Student: How does a binder cover an oily patch ringed by acidic side chains, which are costly to bury without polar partners? That is the problem at this site on DhaM, the phosphotransferase subunit of the PTS-dependent dihydroxyacetone kinase from Lactococcus lactis subsp. lactis.

The target is: MTYGIVIVSHSPEIASGLKKLIREVAKNISLTAIGGLENGEIGTSFDRVMNAIEENEADNLLTFFDLGSARMNLDLVSEMTDKELTIFNVPLIEGAYTASALLEAGATFEAIKEQLEKMLIEK

The starting 94-residue minibinder is: SRFKKYMRDQARPFYDAFGTEDQRAALIYALLVLSKLFEAGELLEANADAVYENAKAFVENNFSLTDDQMEAFREAFYSLFDAGIEFVKREENN

This is the structural model for those sequences.
């Protein structure tokens, strides 16, 4: 089983900045980040989220999002992809960073889930 | 899963006929609803109308469909619901 990280934000700048931050501590993980609409405006796009999911090389994706409408697109993509998606209701930065650092260190999916459960929020 | 793949195949004619992103997103939402019901063992013929009314409410609140597009969604929904029931019946007979 292969595991990867997907970041979905309404902001292209948040997505790219968070990816750069994570790469400082997780250079080898499968990580994709997408933000904004095709025109660069604030929002989320089903097609862009679908592409980010399919372009990630891993078969089991831990997914993180900023705001509730990004969650809707992740739910819809989860129905259409053959990959296994887990969608975490955690703070975007803390959750994605923690999961990525643990994955880079070789932690199991169950260990990562256990750590993320301590961060759960209502989104 | 075999249910999701089957249902995506059943949905393809509707997906190809639907012309807007919101129509296609509504169709995918219907597939999501049916998959969750199947996984929970709650995809039952008697529930079709109640499931449709809940899906209709969600679609009306989250997507921009015209009255004609909502009718096309309704037709697609019941067609897919019936296809899902057919899948369940085939699996029970094996």
């Amino acid at each position: 089983m292969t595991y990867g990280i997907v970041i979905v934000s309404h902001s292209p700048e948040i997505a790219s900045g968070l990816k750069k931050l994570i790469r400082e501590v997780a250079k080898n993980i499968s990580l994709t980040a997408i933000g904004g609409l095709e025109n660069g405006e604030i929002g989320t796009s089903f097609d862009r989220v679908m592409n980010a999911i399919e372009e990630n090389e891993a078969d089991n994706l831990l997914t993180f999002f900023d705001l509730g409408s990004a969650r809707m697109n992740l739910d819809l993509v989860s129905e259409m992809t053959d990959k296994e998606l887990t969608i975490f209701n955690v703070p975007l930065i803390e959750g994605a960073y923690t999961a990525s650092a643990l994955l880079e260190a070789g932690a199991t999916f169950e260990a990562i889930k256990e750590q993320l459960e301590k961060m759960l929020i209502e989104k | 899963s075999r249910f999701k793949k089957y249902m995506r195949d059943q949905a393809r004619p509707f997906y190809d006929a639907f012309g807007t992103e919101d129509q296609r997103a509504a169709l995918i939402y219907a597939l999501l609803v049916l998959s969750k019901l199947f996984e929970a063992g709650e995809l039952l013929e008697a529930n079709a109308d109640a499931v449709y009314e809940n899906a209709k409410a969600f679609v009306e609140n989250n997507f921009s469909l015209t009255d004609d597009q909502m009718e096309a969604f309704r037709e697609a929904f019941y067609s897919l619901f019936d296809a899902g029931i057919e899948f369940v019946k085939r699996e029970e007979n094996n």

Tutor: Every structure and binding outcome here is computed, and none is measured. The target's patch comprises F46, M72, L76 and M80, with the acids D47, E79 and D82 nearby. The binder meets it with three helices and a loop, and all substitutions are in the binder.

Student: Is binding better after I28T, N62F and F63L?

Tutor: No, it's predicted to be worse. On helix 2, I28 rests against the target's F46, L76, E79 and M80, and the smaller, polar threonine loses E79. Positions 62 and 63, where helix 3 runs into a loop, both let go of target M72. Either loss could matter.

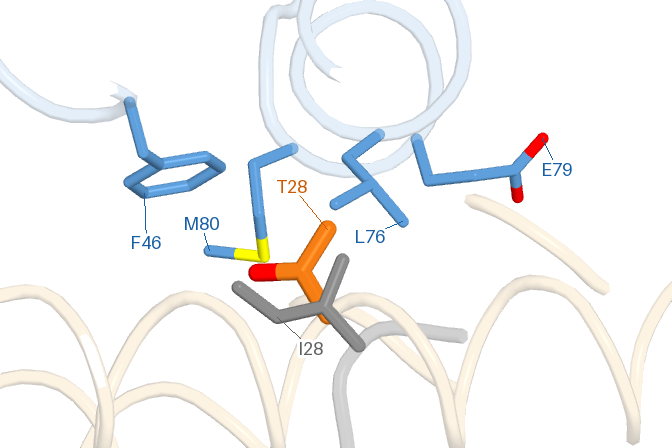
I28T beside target F46, L76, E79 and M80, with the old side chain gray, the new one orange and target residues blue. Throughout, dashed lines are the polar contacts of just the one model drawn; the text counts only contacts that most of the models share.

Student: Does the K4Y variant lose affinity?

Tutor: Yes, predicted affinity falls sharply. K4, on helix 1, lies against target E79, and with tyrosine the binder can't be placed reliably. Trading a positive charge for a bulky ring beside an acid may be the cause.

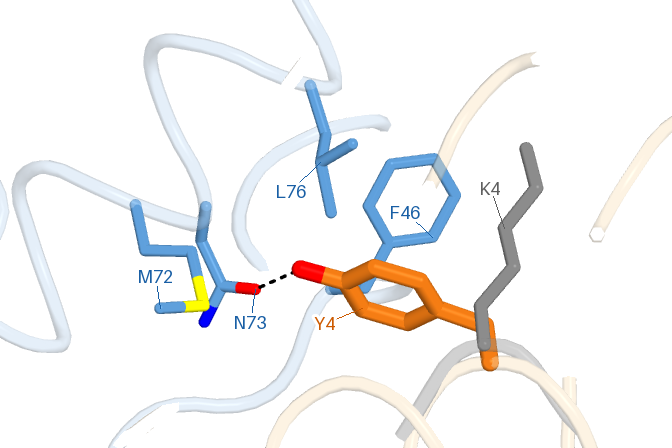
K4Y, with the old binder laid onto the new pose, near target F46, M72, N73 and L76.

Student: Should L31R go into affinity maturation?

Tutor: No, it seems to undermine modelled binding badly. L31, on helix 2, touches target E79, so arginine might look complementary, but no dependable pose emerges. Perhaps this spot needs leucine's compact, nonpolar shape.

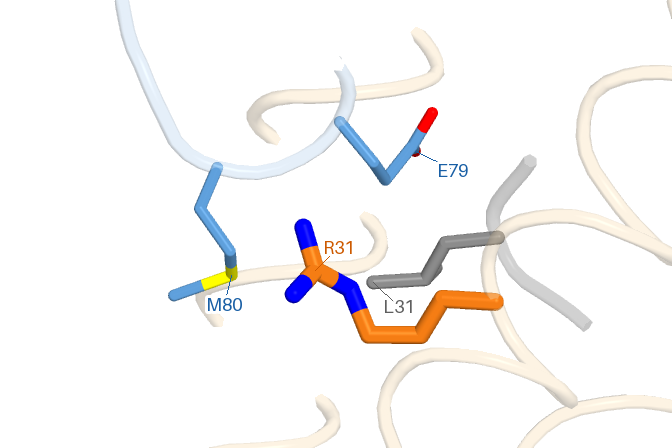
L31R near target E79 and M80.

Student: K4H, L32Y and S35R: keep or toss?

Tutor: Toss, as computed binding worsens. All three engage target E79: H4 adds hydrogen bonds, Y32 packs as leucine does, and R35 replaces serine's hydrogen bond with a salt bridge. However, binder L31 leaves E79, and binder F58 and N62 leave target M72, which may outweigh those gains.

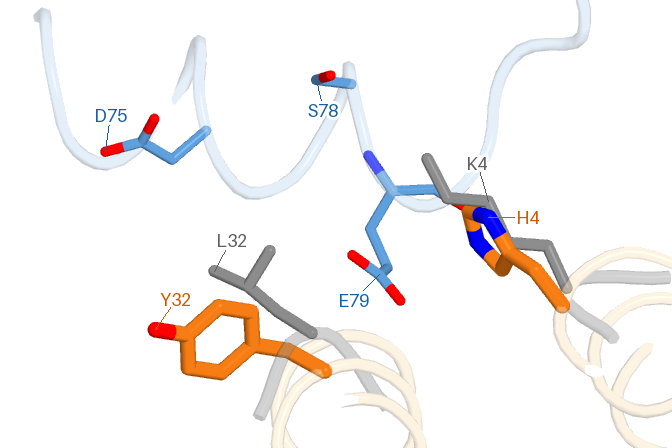
K4H and L32Y near target D75, S78 and E79.

Student: Are E21S, A25G and A83K harmful or helpful to the complex?

Tutor: Neither; the prediction is roughly neutral, so the starting design remains the parent. On helix 2, S21 removes a negative charge near target D47 and hydrogen-bonds to target S45 and the backbone of F46 and D47. G25 only grazes the target, and K83, on helix 4, makes no lasting contact. Glycine's low helix propensity might cancel a benefit from serine.

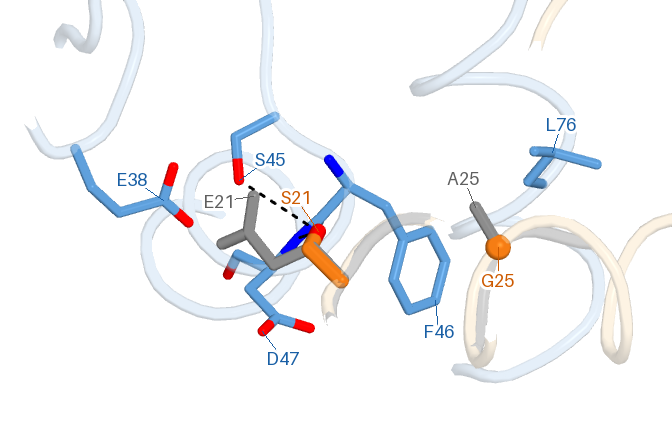
E21S and A25G, with the old binder laid onto the new pose, near target S45, F46, D47 and L76.

Student: Pick the word for binding with L31K, N62F and F63L: stronger or weaker?

Tutor: Much weaker, by prediction. The parent's residues touch target E79 and M72, whereas the variant has no trustworthy pose. A positive charge at 31 is again suspect, but the other two substitutions also appear in the unfavorable first round.

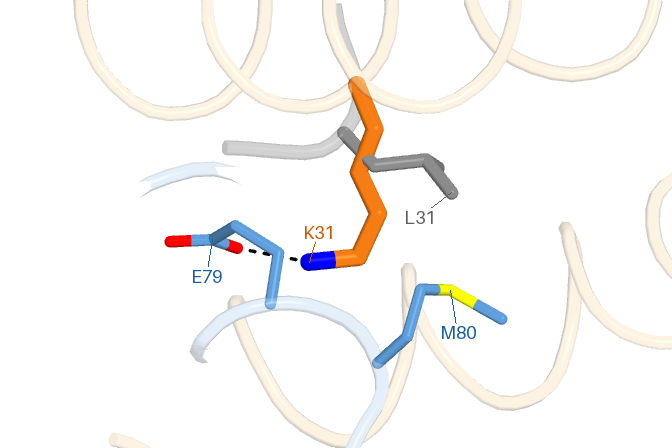
L31K near target E79 and M80.

Student: Is binding better after K4R, R8M and L31Y?

Tutor: No, it's expected to be far worse, and the pose is uncertain. On helix 1, R8 forms a salt bridge with target D82 and a hydrogen bond to target M80's backbone, which methionine cannot replace. The other substitutions alter two neighbors of target E79, so the cause is unresolved.

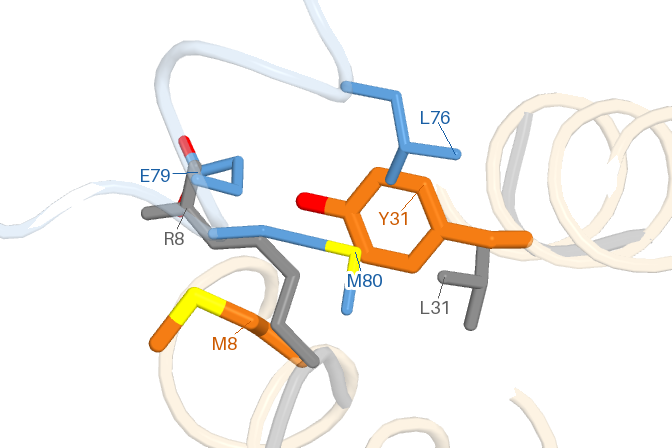
R8M and L31Y, with the old binder laid onto the new pose, near target L76, E79 and M80.

Student: Does the variant with R8N, I28V and L32Y lose affinity?

Tutor: Yes, the predicted loss is large, with no pose firm enough to interpret. Short, neutral asparagine gives up the charge facing target D82, though a smaller residue over the oily patch or a ring beside target E79 could also contribute.

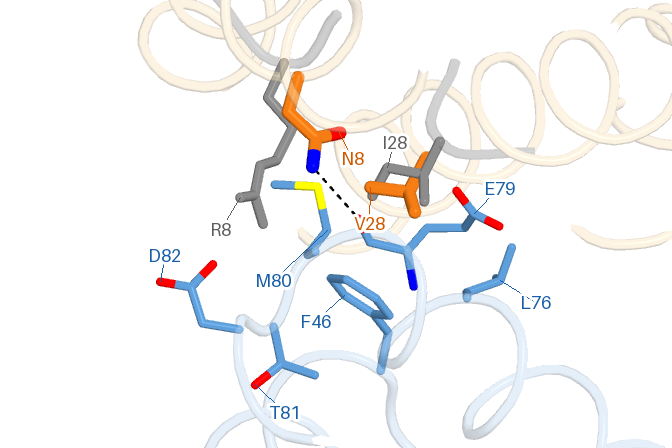
I28V and R8N near target F46, L76, M80 and D82.

Student: Should I28M go into affinity maturation?

Tutor: Yes, it seems to boost computed binding slightly, and this variant becomes the parent. Methionine touches the same four target residues as isoleucine. Its flexibility may let the helices settle differently: binder Y15 reaches target F46 and binder R8 adds hydrogen bonds to the target's backbone, although binder N62 loses target M72.

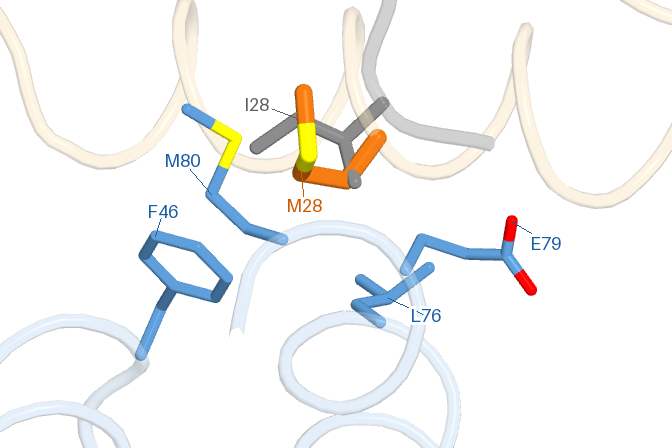
I28M among target F46, L76, E79 and M80.

Student: S35R, A50E and N54D: keep or toss?

Tutor: Keep. Predicted binding improves greatly, and all three enter the parent. R35, on helix 2, turns a hydrogen bond with target E79 into a salt bridge, while E50 and D54, on binder helix 3, have no stable target contact. The bridge is the obvious candidate, but it isn't tested alone, and it also forms in the unfavorable round with K4H and L32Y.

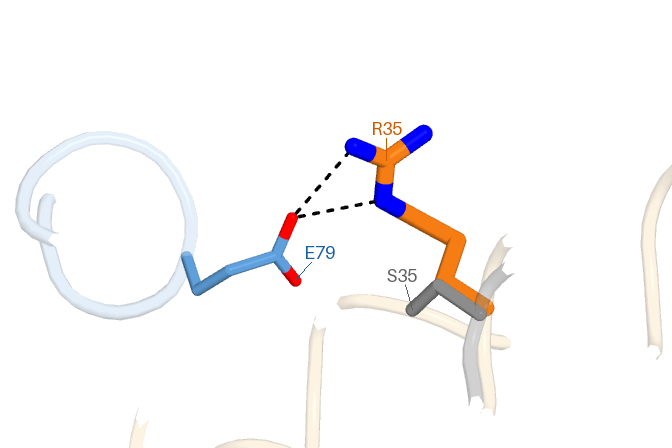
S35R beside target E79.

Student: Are R8Q, A25Y and F58I harmful or helpful?

Tutor: Very harmful to the modelled complex. Q8 hydrogen-bonds to target E79's backbone but loses the bridge to D82, and I58, on helix 3, hardly reaches target M72, which phenylalanine covers. Y25 adds contact with target L76, yet binder Y15 comes off target F46 and M80, possibly crowded out by the new ring.

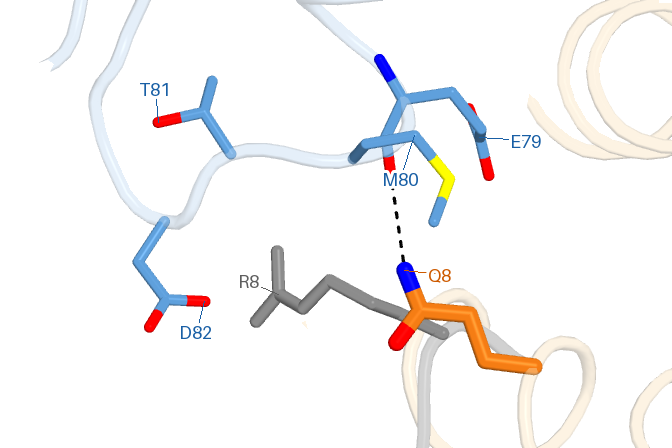
R8Q near target E79, M80, T81 and D82.

Student: With R8K, E21S and E53D, is binding stronger or weaker?

Tutor: Stronger in the prediction, making this the new parent. K8 preserves the bridge to target D82, and position 53, on helix 3, stays off the interface. S21 keeps glutamate's hydrogen bonds to target S45 and the backbone of F46 and D47, without its charge. Relief of repulsion from D47 is a likely explanation.

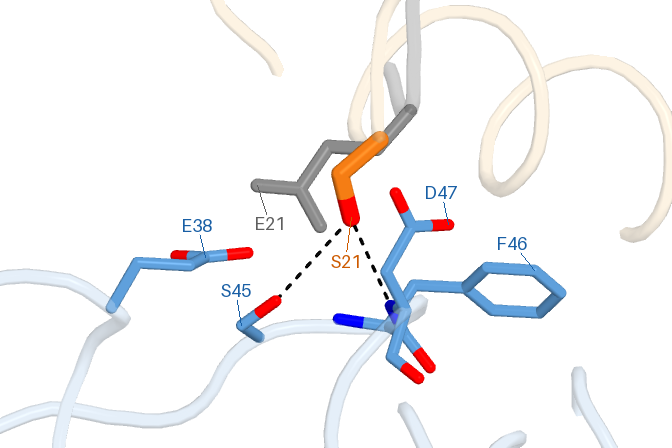
E21S near target E38, S45, F46 and D47.

Student: Is binding better after Y15F?

Tutor: Not better; it's predicted to be about unchanged, and the parent keeps tyrosine. Either ring reaches from helix 1 to target F46 and M80, suggesting that the hydroxyl adds little.

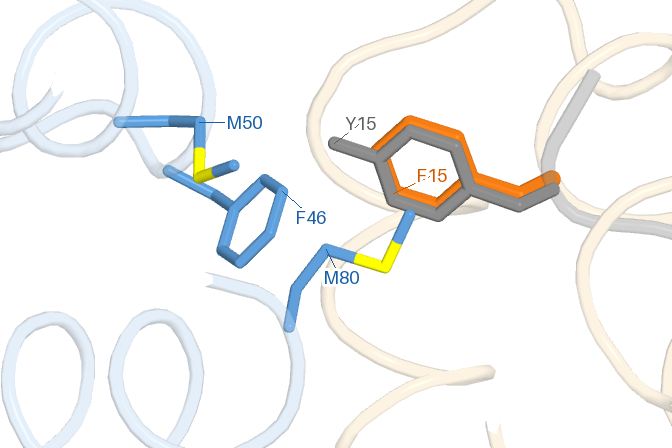
Y15F near target F46, M50 and M80.

Student: Do K8M, L31H and N62M cost affinity?

Tutor: Yes, computed affinity drops. M8 still touches target M80 but loses both the backbone hydrogen bond and the bridge to D82. H31 swaps packing for a hydrogen bond to target E79, and M62 stays on target M72. The missing charge is a plausible cause, though binder F63 also loses target L76.

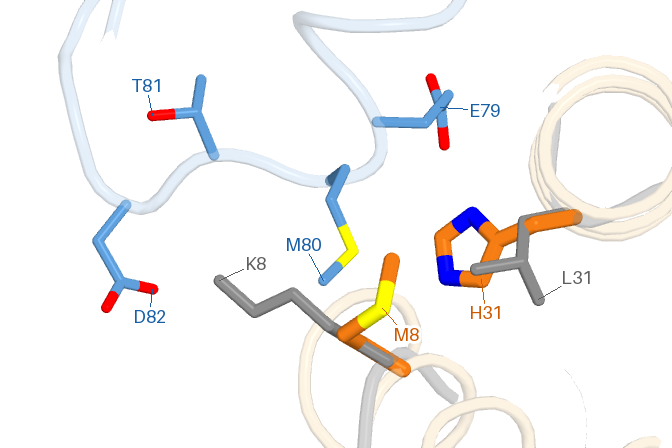
K8M and L31H near target E79, M80, T81 and D82.

Student: Should K8R, M28V and D53E go into affinity maturation?

Tutor: They're optional. Modelled binding seems unaffected, so the parent stands. Arginine maintains the bridge to target D82, valine touches the same residues as methionine, and position 53 still has no partner. That makes valine a less likely culprit in its earlier round.

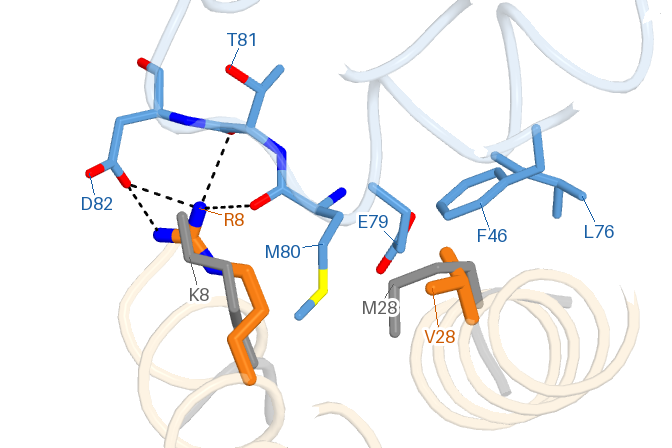
M28V and K8R near target F46, L76, M80 and D82.

Student: K8R, S21E and M28I: keep or toss?

Tutor: Toss; expected binding is far worse. R8 and I28 retain the parent's contacts, but E21 returns a negative charge beside target D47. Binder R24 loses its salt bridge to that acid, and both R24 and Y15 lose target F46. This points toward glutamate without isolating it.

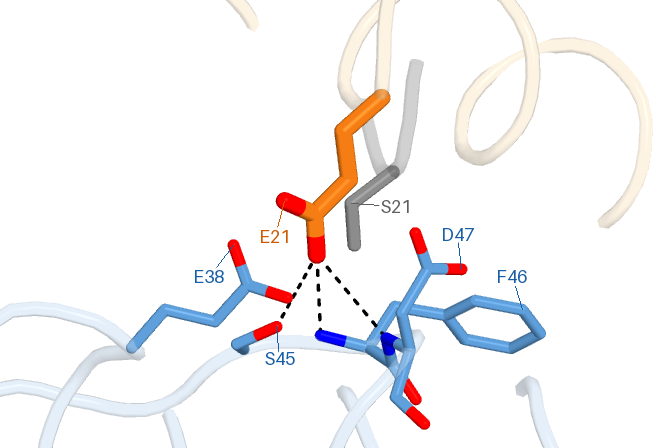
S21E near target E38, S45, F46 and D47.

Student: Is Q69E harmful or helpful?

Tutor: Neither. It's predicted to be roughly neutral and isn't carried forward. Position 69, on helix 4, makes no persistent target contact with either side chain.

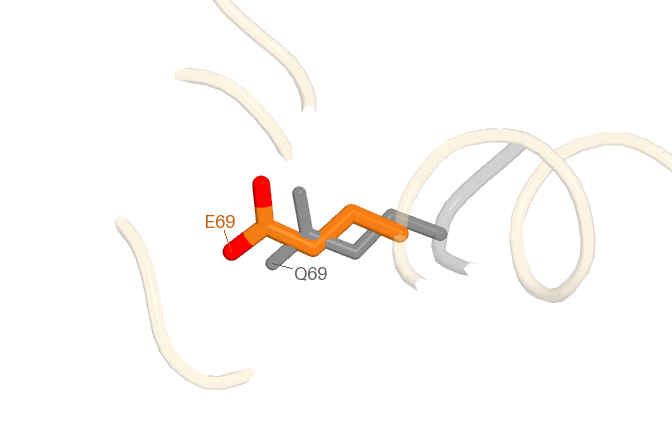
Q69E, with no target residue close enough to draw.

Student: Which design comes out best overall?

Tutor: The one carrying R8K, E21S, I28M, S35R, A50E, E53D and N54D. It is predicted to bind far better than the start, with a confidently modelled interface.

Its sequence is: SRFKKYMKDQARPFYDAFGTSDQRAALMYALLVLRKLFEAGELLEANADEVYDDAKAFVENNFSLTDDQMEAFREAFYSLFDAGIEFVKREENN

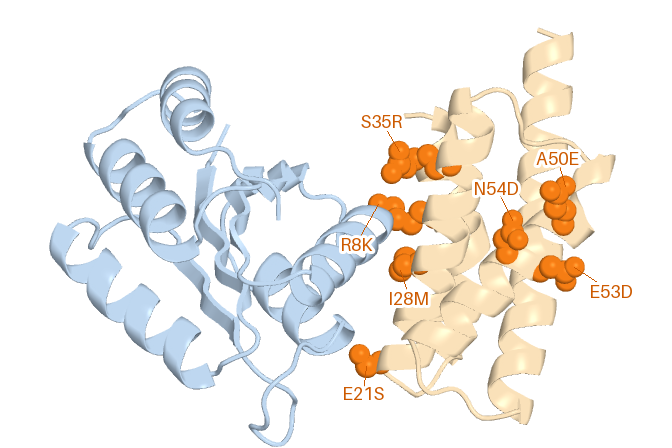
The final complex, with the target pale blue, the binder pale orange and side chains that differ from the start as orange spheres.

Student: So what does this target want from a binder?

Tutor: The predictions favor a nonpolar center with a rim suited to acids. Over the target's F46, L76 and M80, binder position 28 takes methionine or valine, with methionine slightly ahead of isoleucine. Tyrosine or phenylalanine at 15 adds cover, while binder F58 and F63 lie on target M72.

At the rim, they favor lysine or arginine at 8 for target D82, and binder K4, L31, L32 and R35 around target E79. Near target D47, they favor a neutral hydrogen-bonding serine at 21, alongside binder R24.

They disfavor tyrosine at 4 and arginine at 31, so being near an acid isn't enough to justify a positive charge. On the less direct evidence of combined substitutions, they also argue against an uncharged residue at 8, glutamate at 21 and loosening the hold on target M72.